Researcher: The target is a heavy-metal transporter from Enterococcus: MTSYMQTVSIDGMKCTGCATTVRNTLETNKPLSVEKIDLKKGIVTFKTDSRLSLTLINQLLKDTKYTATKEFN

The starting antibody Fv, numbered sequentially along each chain, is: VH: QVQLVQSGAEVKKPGSSVKVSCKASGYTFKDFNIHWVRQAPGQGLEWMGIINPYDGDTYYNQRFKGRVTITADESTSTAYMELSSLRSEDTAVYYCAREWGDGTPLAYWGQGTLVTVSS VL: DIVMTQTPLSLSVTPGQPASISCRSSQSLQGSNGYKNLHWYLQKPGQSPQLLIYKASNRFSGVPDRFSGSGSGTDFTLKISRVEAEDVGVYYCMQYVGNRVTFGQGTKLEIK

Predicted complex (target, then binder):
């Protein structure tokens, strides 16, 4: 089984409760699992079974105030 | 140690509003989300909503459809739940609860506040 | 909304015997890395709910090791290896996805 790891910057994620909201929102996409959240850097690392575009990631976040702004390799 | 202390029991008439307080201590208040959960007599737990005290952001159970308002006051480390247009079926114990962190759920609960709605 | 269905809704157990409670969700609660958004609570008579098991199988602090959780996908189980009198109360499964929380209906455990 192929899994993909992606790391993205998330604007506005400044507290543990903020991180919880981002995790729970992203994980509505059933294959997606958040591996790590770094609050100091404002980044999220997650695994999926297919690579997600920033557009799709932001569609997942659309009902929140959080926005994915940059994807890292 | 984390504590959530709620305001005392209330008796209300149909059509009025109630505002329950939840004073938090033992941690940095704005770092963790606060949930409200109620339980009618002899019934299960019903989730009402969540607030992020950092910025006031809220999400509500749509079953309450605009009757519930959750707020937070960082200066007093207190969350509030206000339920309007009360009906007899709103008679319940109302709980506040704090998330544990790391995406894990409600680990710390207030003692509950009985709200009785009767004519 | 994700629907959480518990079975049985009530059970009566002889002290020292095992008990098993099932929770089924209408959608998978499991991600690619095996993370399971399924949690268990106990509400003892006259008390606030208390967290027992988080992420399907992890015991919360102070929870005796006779409590264990298992399951995957849509099917989850809470087991008590040897029921004690202090275990009396109502057990709830719970999920927290998409900024929404859903509880199961509850399972009332009594000592017989």
């Amino acid at each position: 089984m192929t899994s993909y790891m992606q790391t993205v910057s998330i604007d506005g994620m400044k507290c543990t409760g903020c991180a919880t909201t981002v995790r729970n929102t992203l994980e509505t996409n059933k294959p997606l699992s958040v591996e790590k959240i770094d609050l100091k850097k404002g980044i999220v690392t997650f695994k999926t079974d297919s690579r997600l575009s920033l557009t799709l990631i932001n569609q997942l976040l659309k009902d929140t105030k959080y926005t994915a702004t940059k994807e890292f390799n | 140690q984390v504590q959530l202390v709620q305001s005392g029991a209330e008796v209300k008439k149909p059509g009025s509003s109630v505002k329950v307080s939840c004073k938090a201590s033992g941690y940095t208040f704005k770092d963790f989300n606060i949930h409200w959960v109620r339980q009618a007599p002899g019934q299960g737990l019903e989730w009402m909503g969540i607030i992020n005290p950092y910025d006031g952001d809220t999400y509500y159970n749509q079953r309450f459809k605009g009757r519930v308002t959750i707020t937070a006051d960082e200066s007093t480390s207190t969350a509030y739940m206000e339920l309007s247009s009360l009906r007899s079926e709103d008679t319940a114990v109302y709980y506040c609860a704090r998330e544990w962190g790391d995406g894990t759920p409600l680990a710390y609960w207030g003692q509950g506040t009985l709200v009785t709605v009767s004519s | 909304d994700i629907v959480m269905t518990q079975t049985p809704l009530s059970l009566s157990v002889t002290p020292g015997q095992p008990a098993s409670i099932s929770c089924r969700s209408s959608q998978s609660l499991q991600g690619s890395n095996g993370y399971k958004n399924l949690h268990w609570y106990l509400q003892k008579p006259g008390q606030s709910p208390q967290l027992l098991i988080y992420k399907a199988s992890n015991r919360f602090s102070g929870v005796p090791d006779r409590f264990s959780g298992s399951g995957s996908g849509t099917d989850f189980t809470l087991k008590i290896s040897r029921v004690e009198a202090e275990d009396v109360g109502v057990y709830y499964c719970m999920q927290y996805v998409g900024n929404r929380v859903t509880f199961g209906q509850g399972t009332k455990l009594e000592i017989k």

Modeller: Every structure and outcome here is a computed prediction, with no binding measurements behind it.

Researcher: How does predicted affinity change with heavy E99P?

Modeller: It falls. Heavy E99, in CDR-H3, hydrogen-bonds to and rests against target T20, whereas the variant has no reliable pose. Proline probably costs that bond and may distort the loop.

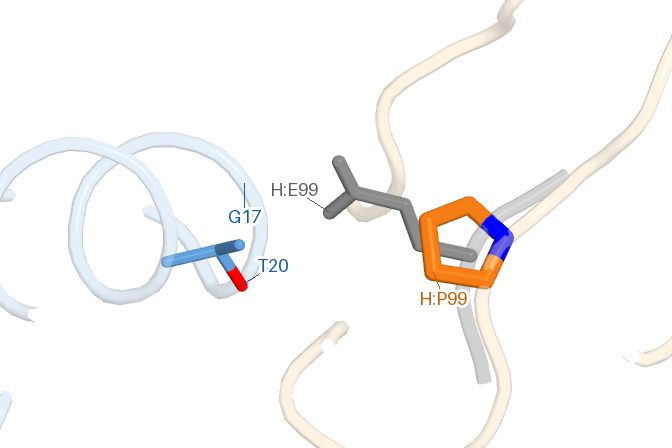
Heavy E99P near target G17 and T20, with the old side chain gray, the new one orange and target residues blue. Each close-up shows one of several predicted models, with close polar atoms joined by dashes; a bond that most other predictions lack is treated as absent in the text.

Researcher: How would you classify heavy Y54R + heavy E99S + light N37F?

Modeller: Affinity-reducing, by prediction. In the baseline, heavy Y54 in CDR-H2 lies against target K14 and C15, heavy E99 holds target T20, and light N37 in CDR-L1 grazes target N24. The variant cannot be placed confidently, so the cause is unresolved.

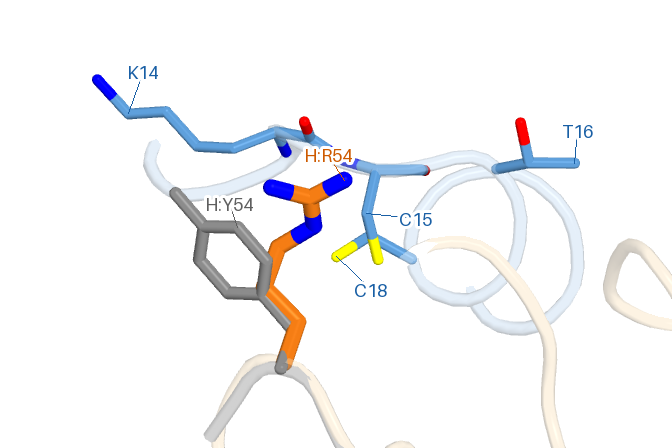
Heavy Y54R, overlaid on the earlier pose, near target K14, C15 and C18.

Researcher: Does light G31N make a weaker binder?

Modeller: Not weaker, just about equivalent in the prediction. Either residue only skims the target around K30 to S33. Its CDR-L1 neighbours lose hydrogen bonds to target S33 and E35, while heavy D57 gains packing against target K65, perhaps compensating. The start remains the baseline.

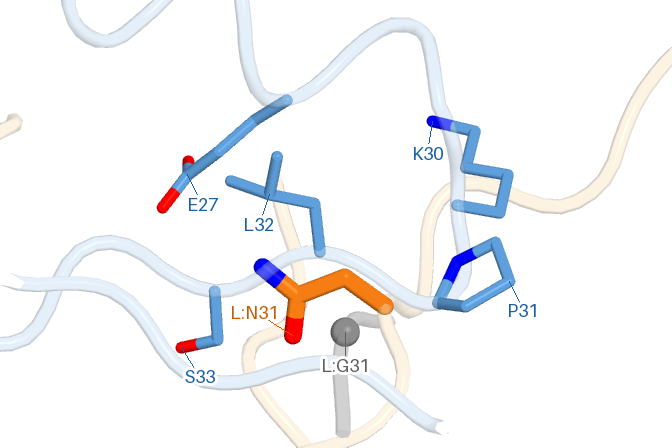
Light G31N near target E27 and K30 to S33.

Researcher: Does heavy D31G + heavy Y54H + heavy G103I outperform the baseline?

Modeller: No, it is predicted to underperform. Heavy D31 in CDR-H1 bonds backbone to backbone with target T16 and G17, while heavy G103 in CDR-H3 only brushes the target helix. No dependable pose emerges. Glycine may loosen CDR-H1, or histidine may cover target K14 and C15 less well.

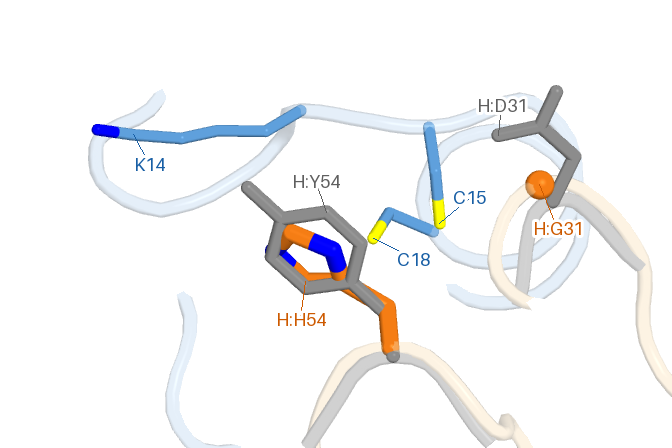
Heavy Y54H + heavy D31G near target K14, C15 and C18.

Researcher: Is heavy D31E predicted to be the better binder?

Modeller: Yes, predicted better, and it becomes the baseline. Glutamate keeps the backbone bonds, adds packing against target C15 and T16, and hydrogen-bonds to that threonine's side chain and backbone. The charge is unchanged, so extra reach is the likely benefit. Heavy D57 also settles against target K65.

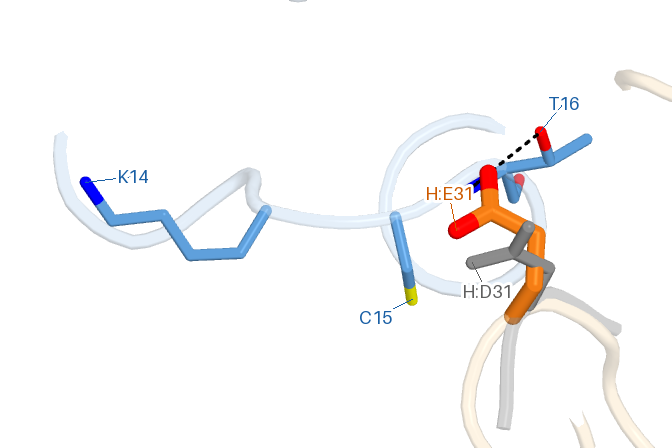
Heavy D31E near target K14, C15 and T16.

Researcher: What happens to predicted affinity with heavy E31Y?

Modeller: It falls sharply, and the pose becomes uncertain. A bulky, neutral ring probably cannot reproduce glutamate's hydrogen bonds to target T16, at the start of the helix.

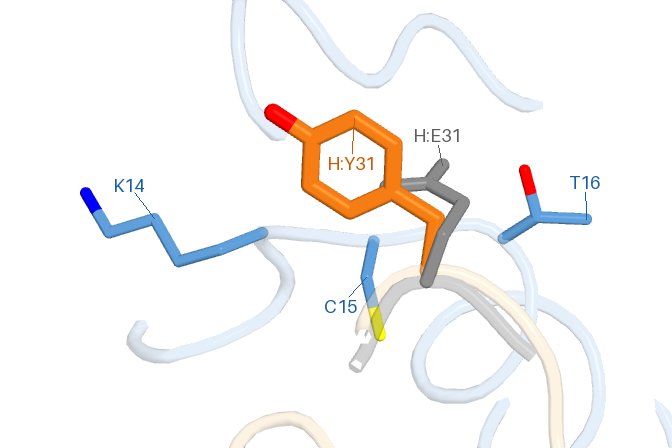
Heavy E31Y near target K14, C15 and T16.

Researcher: Is heavy N33D affinity-enhancing, affinity-reducing or neutral?

Modeller: Strongly affinity-reducing, as modelled. Heavy N33 in CDR-H1 sits against target G17 and hydrogen-bonds to its backbone. The variant has no trustworthy pose. Aspartate is similar in size but charged and unable to donate a hydrogen bond, suggesting that the amide matters.

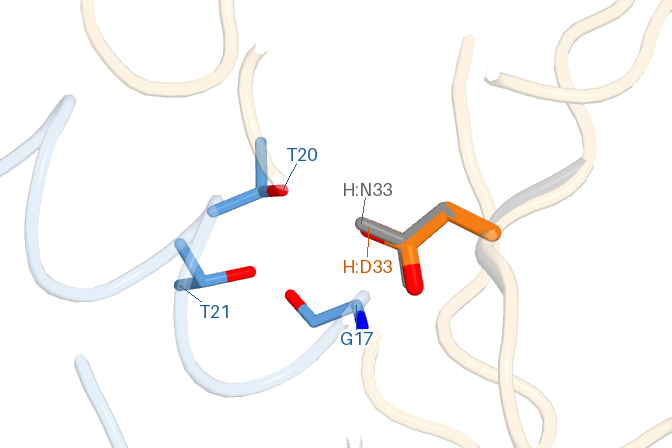
Heavy N33D, overlaid on the earlier pose, near target G17, T20 and T21.

Researcher: Does heavy E31D + heavy G103I + light N33V weaken binding?

Modeller: Yes, it is predicted weaker. Heavy D31 retains only the backbone bonds, and heavy I103 loses glycine's backbone bond to target T20. In CDR-L1, light V33 trades contacts with target S33 to E35 for packing against target K47. Shortening heavy E31 plausibly contributes, given the earlier comparison at that position.

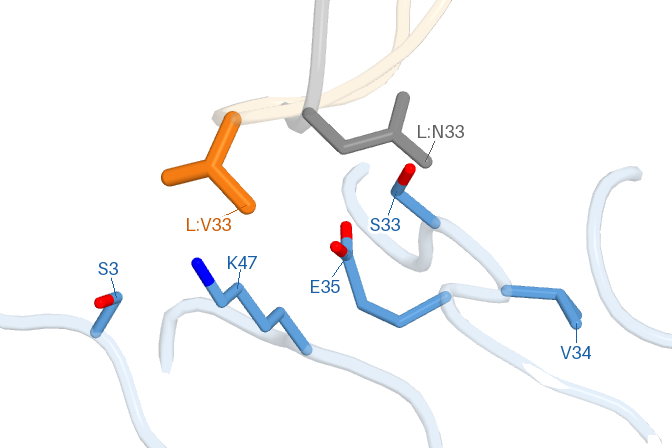
Light N33V near target S33, E35 and K47.

Researcher: Is it fair to say heavy K30T + heavy G103I + light N33V outperforms the baseline?

Modeller: Yes, it is predicted to, and all three mutations carry forward. Heavy T30 in CDR-H1 grazes target C15, as lysine does. Heavy I103 now leans on target R23, while light V33 meets target K47 and keeps a backbone bond to target S33. Heavy D102 gains packing against target A19 and T20, and light N37 bonds to target E27. Relative to the previous trial, this variant both keeps heavy E31 and adds heavy T30, so neither earns sole credit.

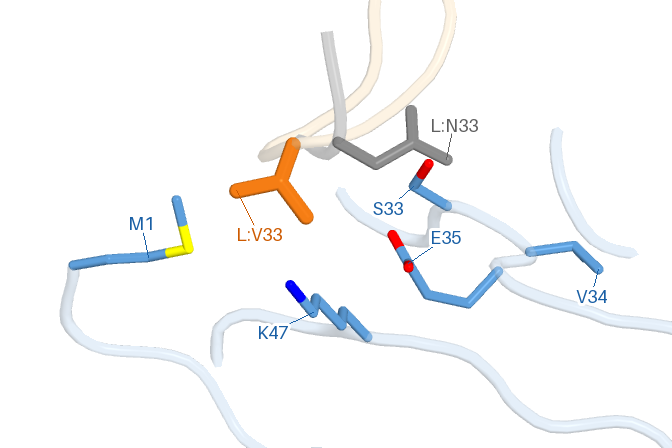
Light N33V near target M1, S33 and K47.

Researcher: Is heavy N52V + heavy G101Y + heavy D102Q the better binder?

Modeller: No, predicted far worse. Heavy positions 52 in CDR-H2 and 101 in CDR-H3 make only glancing contact before and after. Heavy Q102 loses the salt bridge to target R23 and packing against target A19 and T20, and heavy I103 slips off that arginine. Losing the charge is a plausible cause, though it is not isolated.

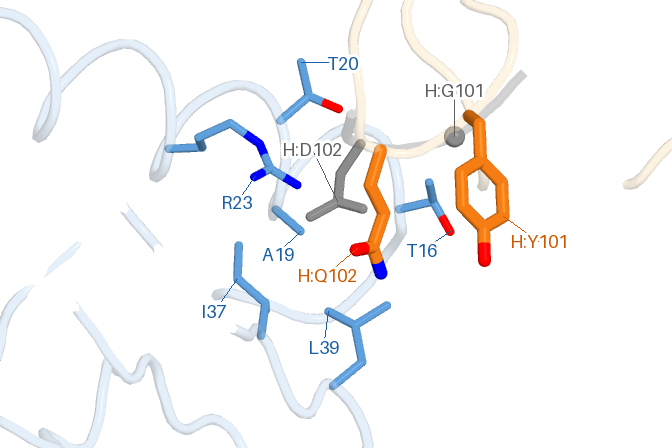
Heavy D102Q + heavy G101Y near target T16, A19, T20 and R23.

Researcher: Describe the change in predicted affinity from heavy E31D + heavy N52H + light V33N.

Modeller: It drops steeply, with no reliable pose. Aspartate presumably loses reach toward target T16, histidine may crowd target G17 and C18, and the valine touching target K47 is gone. Their contributions cannot be separated.

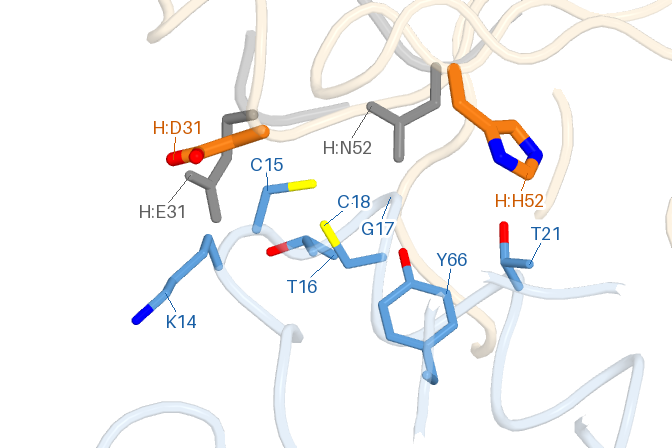
Heavy E31D + heavy N52H, overlaid on the earlier pose, near target C15 to C18 and Y66.

Researcher: How does heavy E31I + heavy Y54L + light S32R classify?

Modeller: As strongly affinity-reducing in the prediction. Isoleucine cannot make glutamate's side-chain bonds to target T16, leucine removes the ring beside target K14 and C15, and arginine replaces a small CDR-L1 serine bonded to the backbone of target P31. With the pose uncertain, any could contribute.

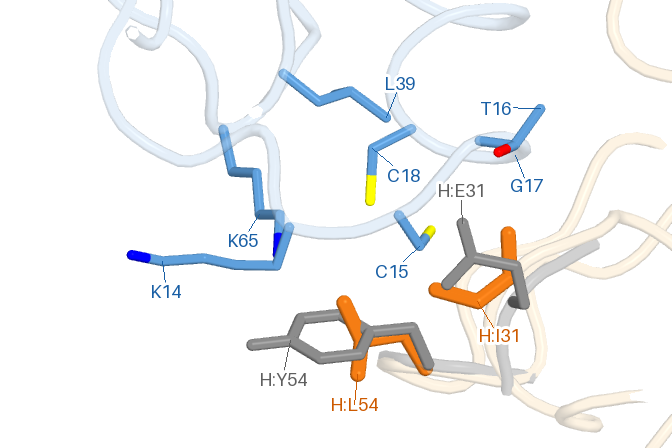
Heavy E31I + heavy Y54L, overlaid on the earlier pose, near target K14 to C18.

Researcher: Is heavy D55M + heavy G101D + light V33N a weaker binder?

Modeller: Predicted stronger, in fact, and it becomes the baseline. In CDR-H2, heavy M55 exchanges a salt bridge with target K65 for a backbone bond to it and packing against target K65 and Y66. Methionine plausibly suits the lysine's hydrocarbon stem and the neighbouring ring. Nearby, heavy N52 bonds to target Y66 and heavy D57 meets target K65. Light N33 leaves target K47, rests on target S33 and takes over from light N37 in bonding to target E27. Heavy D101 still only brushes target T16 and T20. The credit belongs to the set.

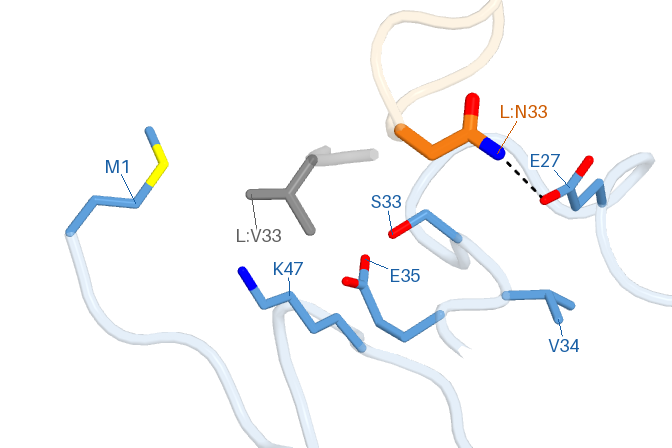
Light V33N near target E27, S33 and K47.

Researcher: Does heavy N33W + light S28Q + light S32Q outperform that baseline?

Modeller: No, it is predicted to underperform greatly, and cannot be placed with confidence. Tryptophan is probably too large for the close approach to target G17. In the baseline, light S32 bonds to the backbone of target K30, P31 and L32, which glutamine might disrupt, while light S28, also in CDR-L1, hardly reaches target K30.

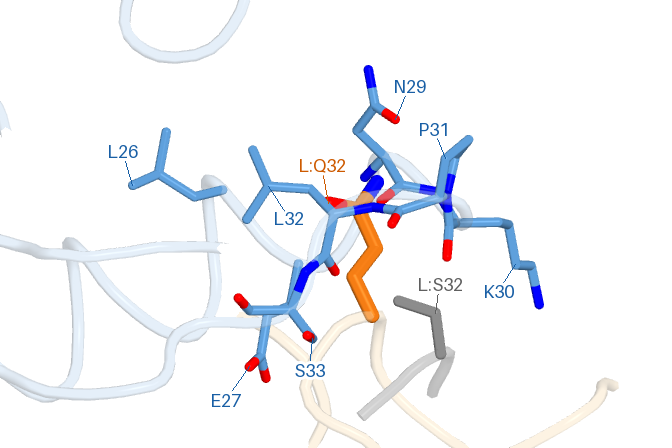
Light S32Q, overlaid on the earlier pose, near target K30, P31 and L32.

Researcher: Is heavy D101F + heavy D102R + heavy I103F predicted to bind better?

Modeller: No, predicted worse. Heavy F101 stays peripheral, heavy R102 loses aspartate's packing and its salt bridge to target R23, and heavy F103 lacks isoleucine's contact with that arginine. Heavy E99 also stops packing against target T20. Repulsion between the arginines may contribute.

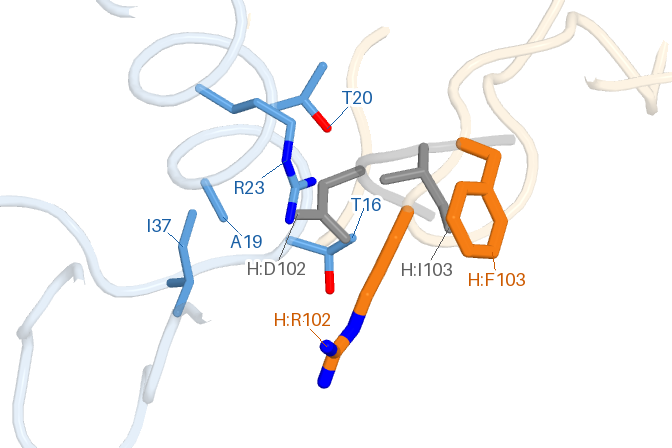
Heavy D102R + heavy I103F near target A19, T20 and R23.

Researcher: How does predicted affinity respond to heavy N33F + heavy I103T + light G31S?

Modeller: It falls a long way, leaving no dependable pose. Phenylalanine removes the amide bonded to target G17, and threonine offers less nonpolar surface to target R23. Light G31 has no stable contact to lose, so the heavy mutations seem likelier causes.

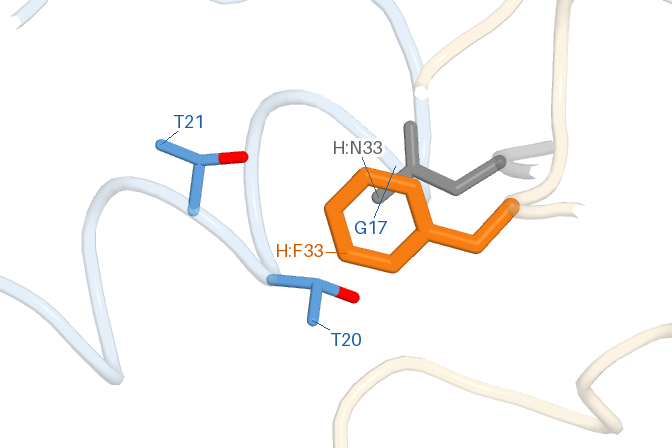
Heavy N33F near target G17, T20 and T21.

Researcher: Classify heavy T30M + heavy E99K + heavy D102S.

Modeller: Strongly affinity-reducing, as computed. Heavy T30 only grazes target C15, but the two acids hold target T20 and R23. Removing both and adding a positive charge near that arginine probably undermines CDR-H3, though the pose is too uncertain to show how.

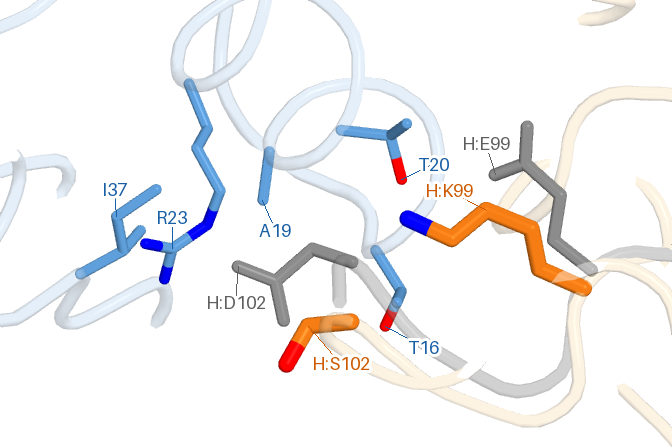
Heavy D102S + heavy E99K, overlaid on the earlier pose, near target A19, T20 and R23.

Researcher: Is heavy F32H + heavy N33T + light S32K the better binder?

Modeller: No, predicted far worse. In CDR-H1, heavy H32 keeps phenylalanine's packing against target T16, while heavy T33 touches target G17 without the hydrogen bond. Heavy E99 bonds to that backbone instead but loses packing against target T20. Light K32 gives up bonds to target K30 and L32, yet gains contacts including a salt bridge to target D49. The contacts do not clearly explain so large a drop, though losing heavy N33 fits the other trials there.

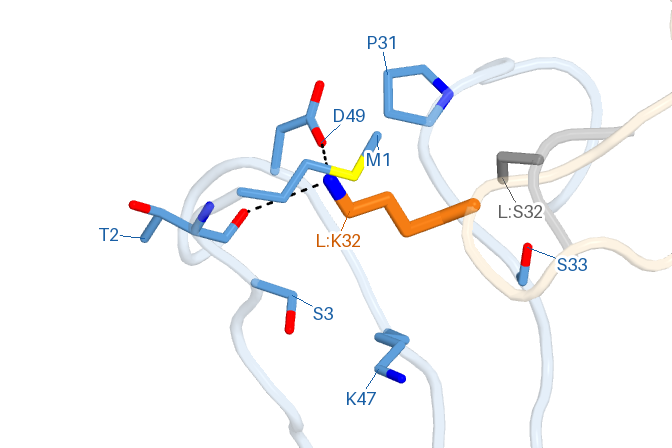
Light S32K near target S3, P31, K47 and D49.

Researcher: Which design is best overall?

Modeller: The one carrying heavy K30T + D31E + D55M + G101D + G103I, with the light chain as it starts. It is predicted to bind far better than the starting design, with a confidently modelled interface: VH: QVQLVQSGAEVKKPGSSVKVSCKASGYTFTEFNIHWVRQAPGQGLEWMGIINPYMGDTYYNQRFKGRVTITADESTSTAYMELSSLRSEDTAVYYCAREWDDITPLAYWGQGTLVTVSS VL: DIVMTQTPLSLSVTPGQPASISCRSSQSLQGSNGYKNLHWYLQKPGQSPQLLIYKASNRFSGVPDRFSGSGSGTDFTLKISRVEAEDVGVYYCMQYVGNRVTFGQGTKLEIK

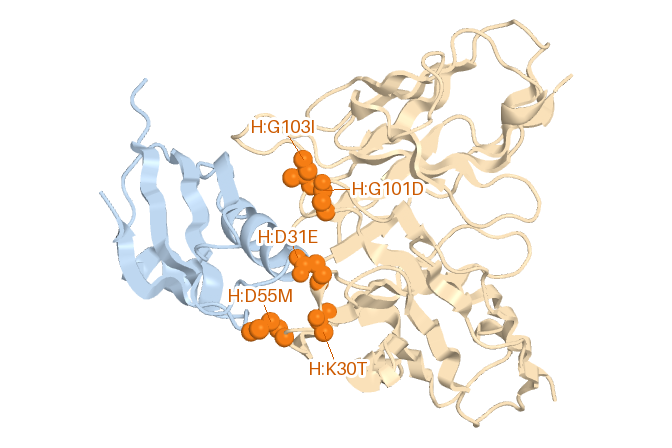
The final complex, with the target pale blue, the binder pale orange and side chains that differ from the start as orange spheres.

Researcher: What does this target want from a binder?

Modeller: The predictions favor a close polar fit around target T16, G17 and T20, from glutamate at heavy 31, asparagine at heavy 33 and glutamate at heavy 99. Single mutations support each.

The other preferences rest on contacts and combined mutations. They favor aromatic heavy F32 and Y54 against target K14 to T16, acidic heavy D102 and nonpolar heavy I103 at target R23, and flexible, nonpolar heavy M55 against target K65 and Y66. Small, polar light S32 suits the backbone of target K30 to L32, while light Y96, G98 and N99, never varied, meet target T20, N24 and T25.

The predictions argue against shortening heavy E31 or making it aromatic, replacing the heavy N33 amide, removing or reversing the charges at heavy 99 and 102, and, less certainly, placing long side chains at light 32.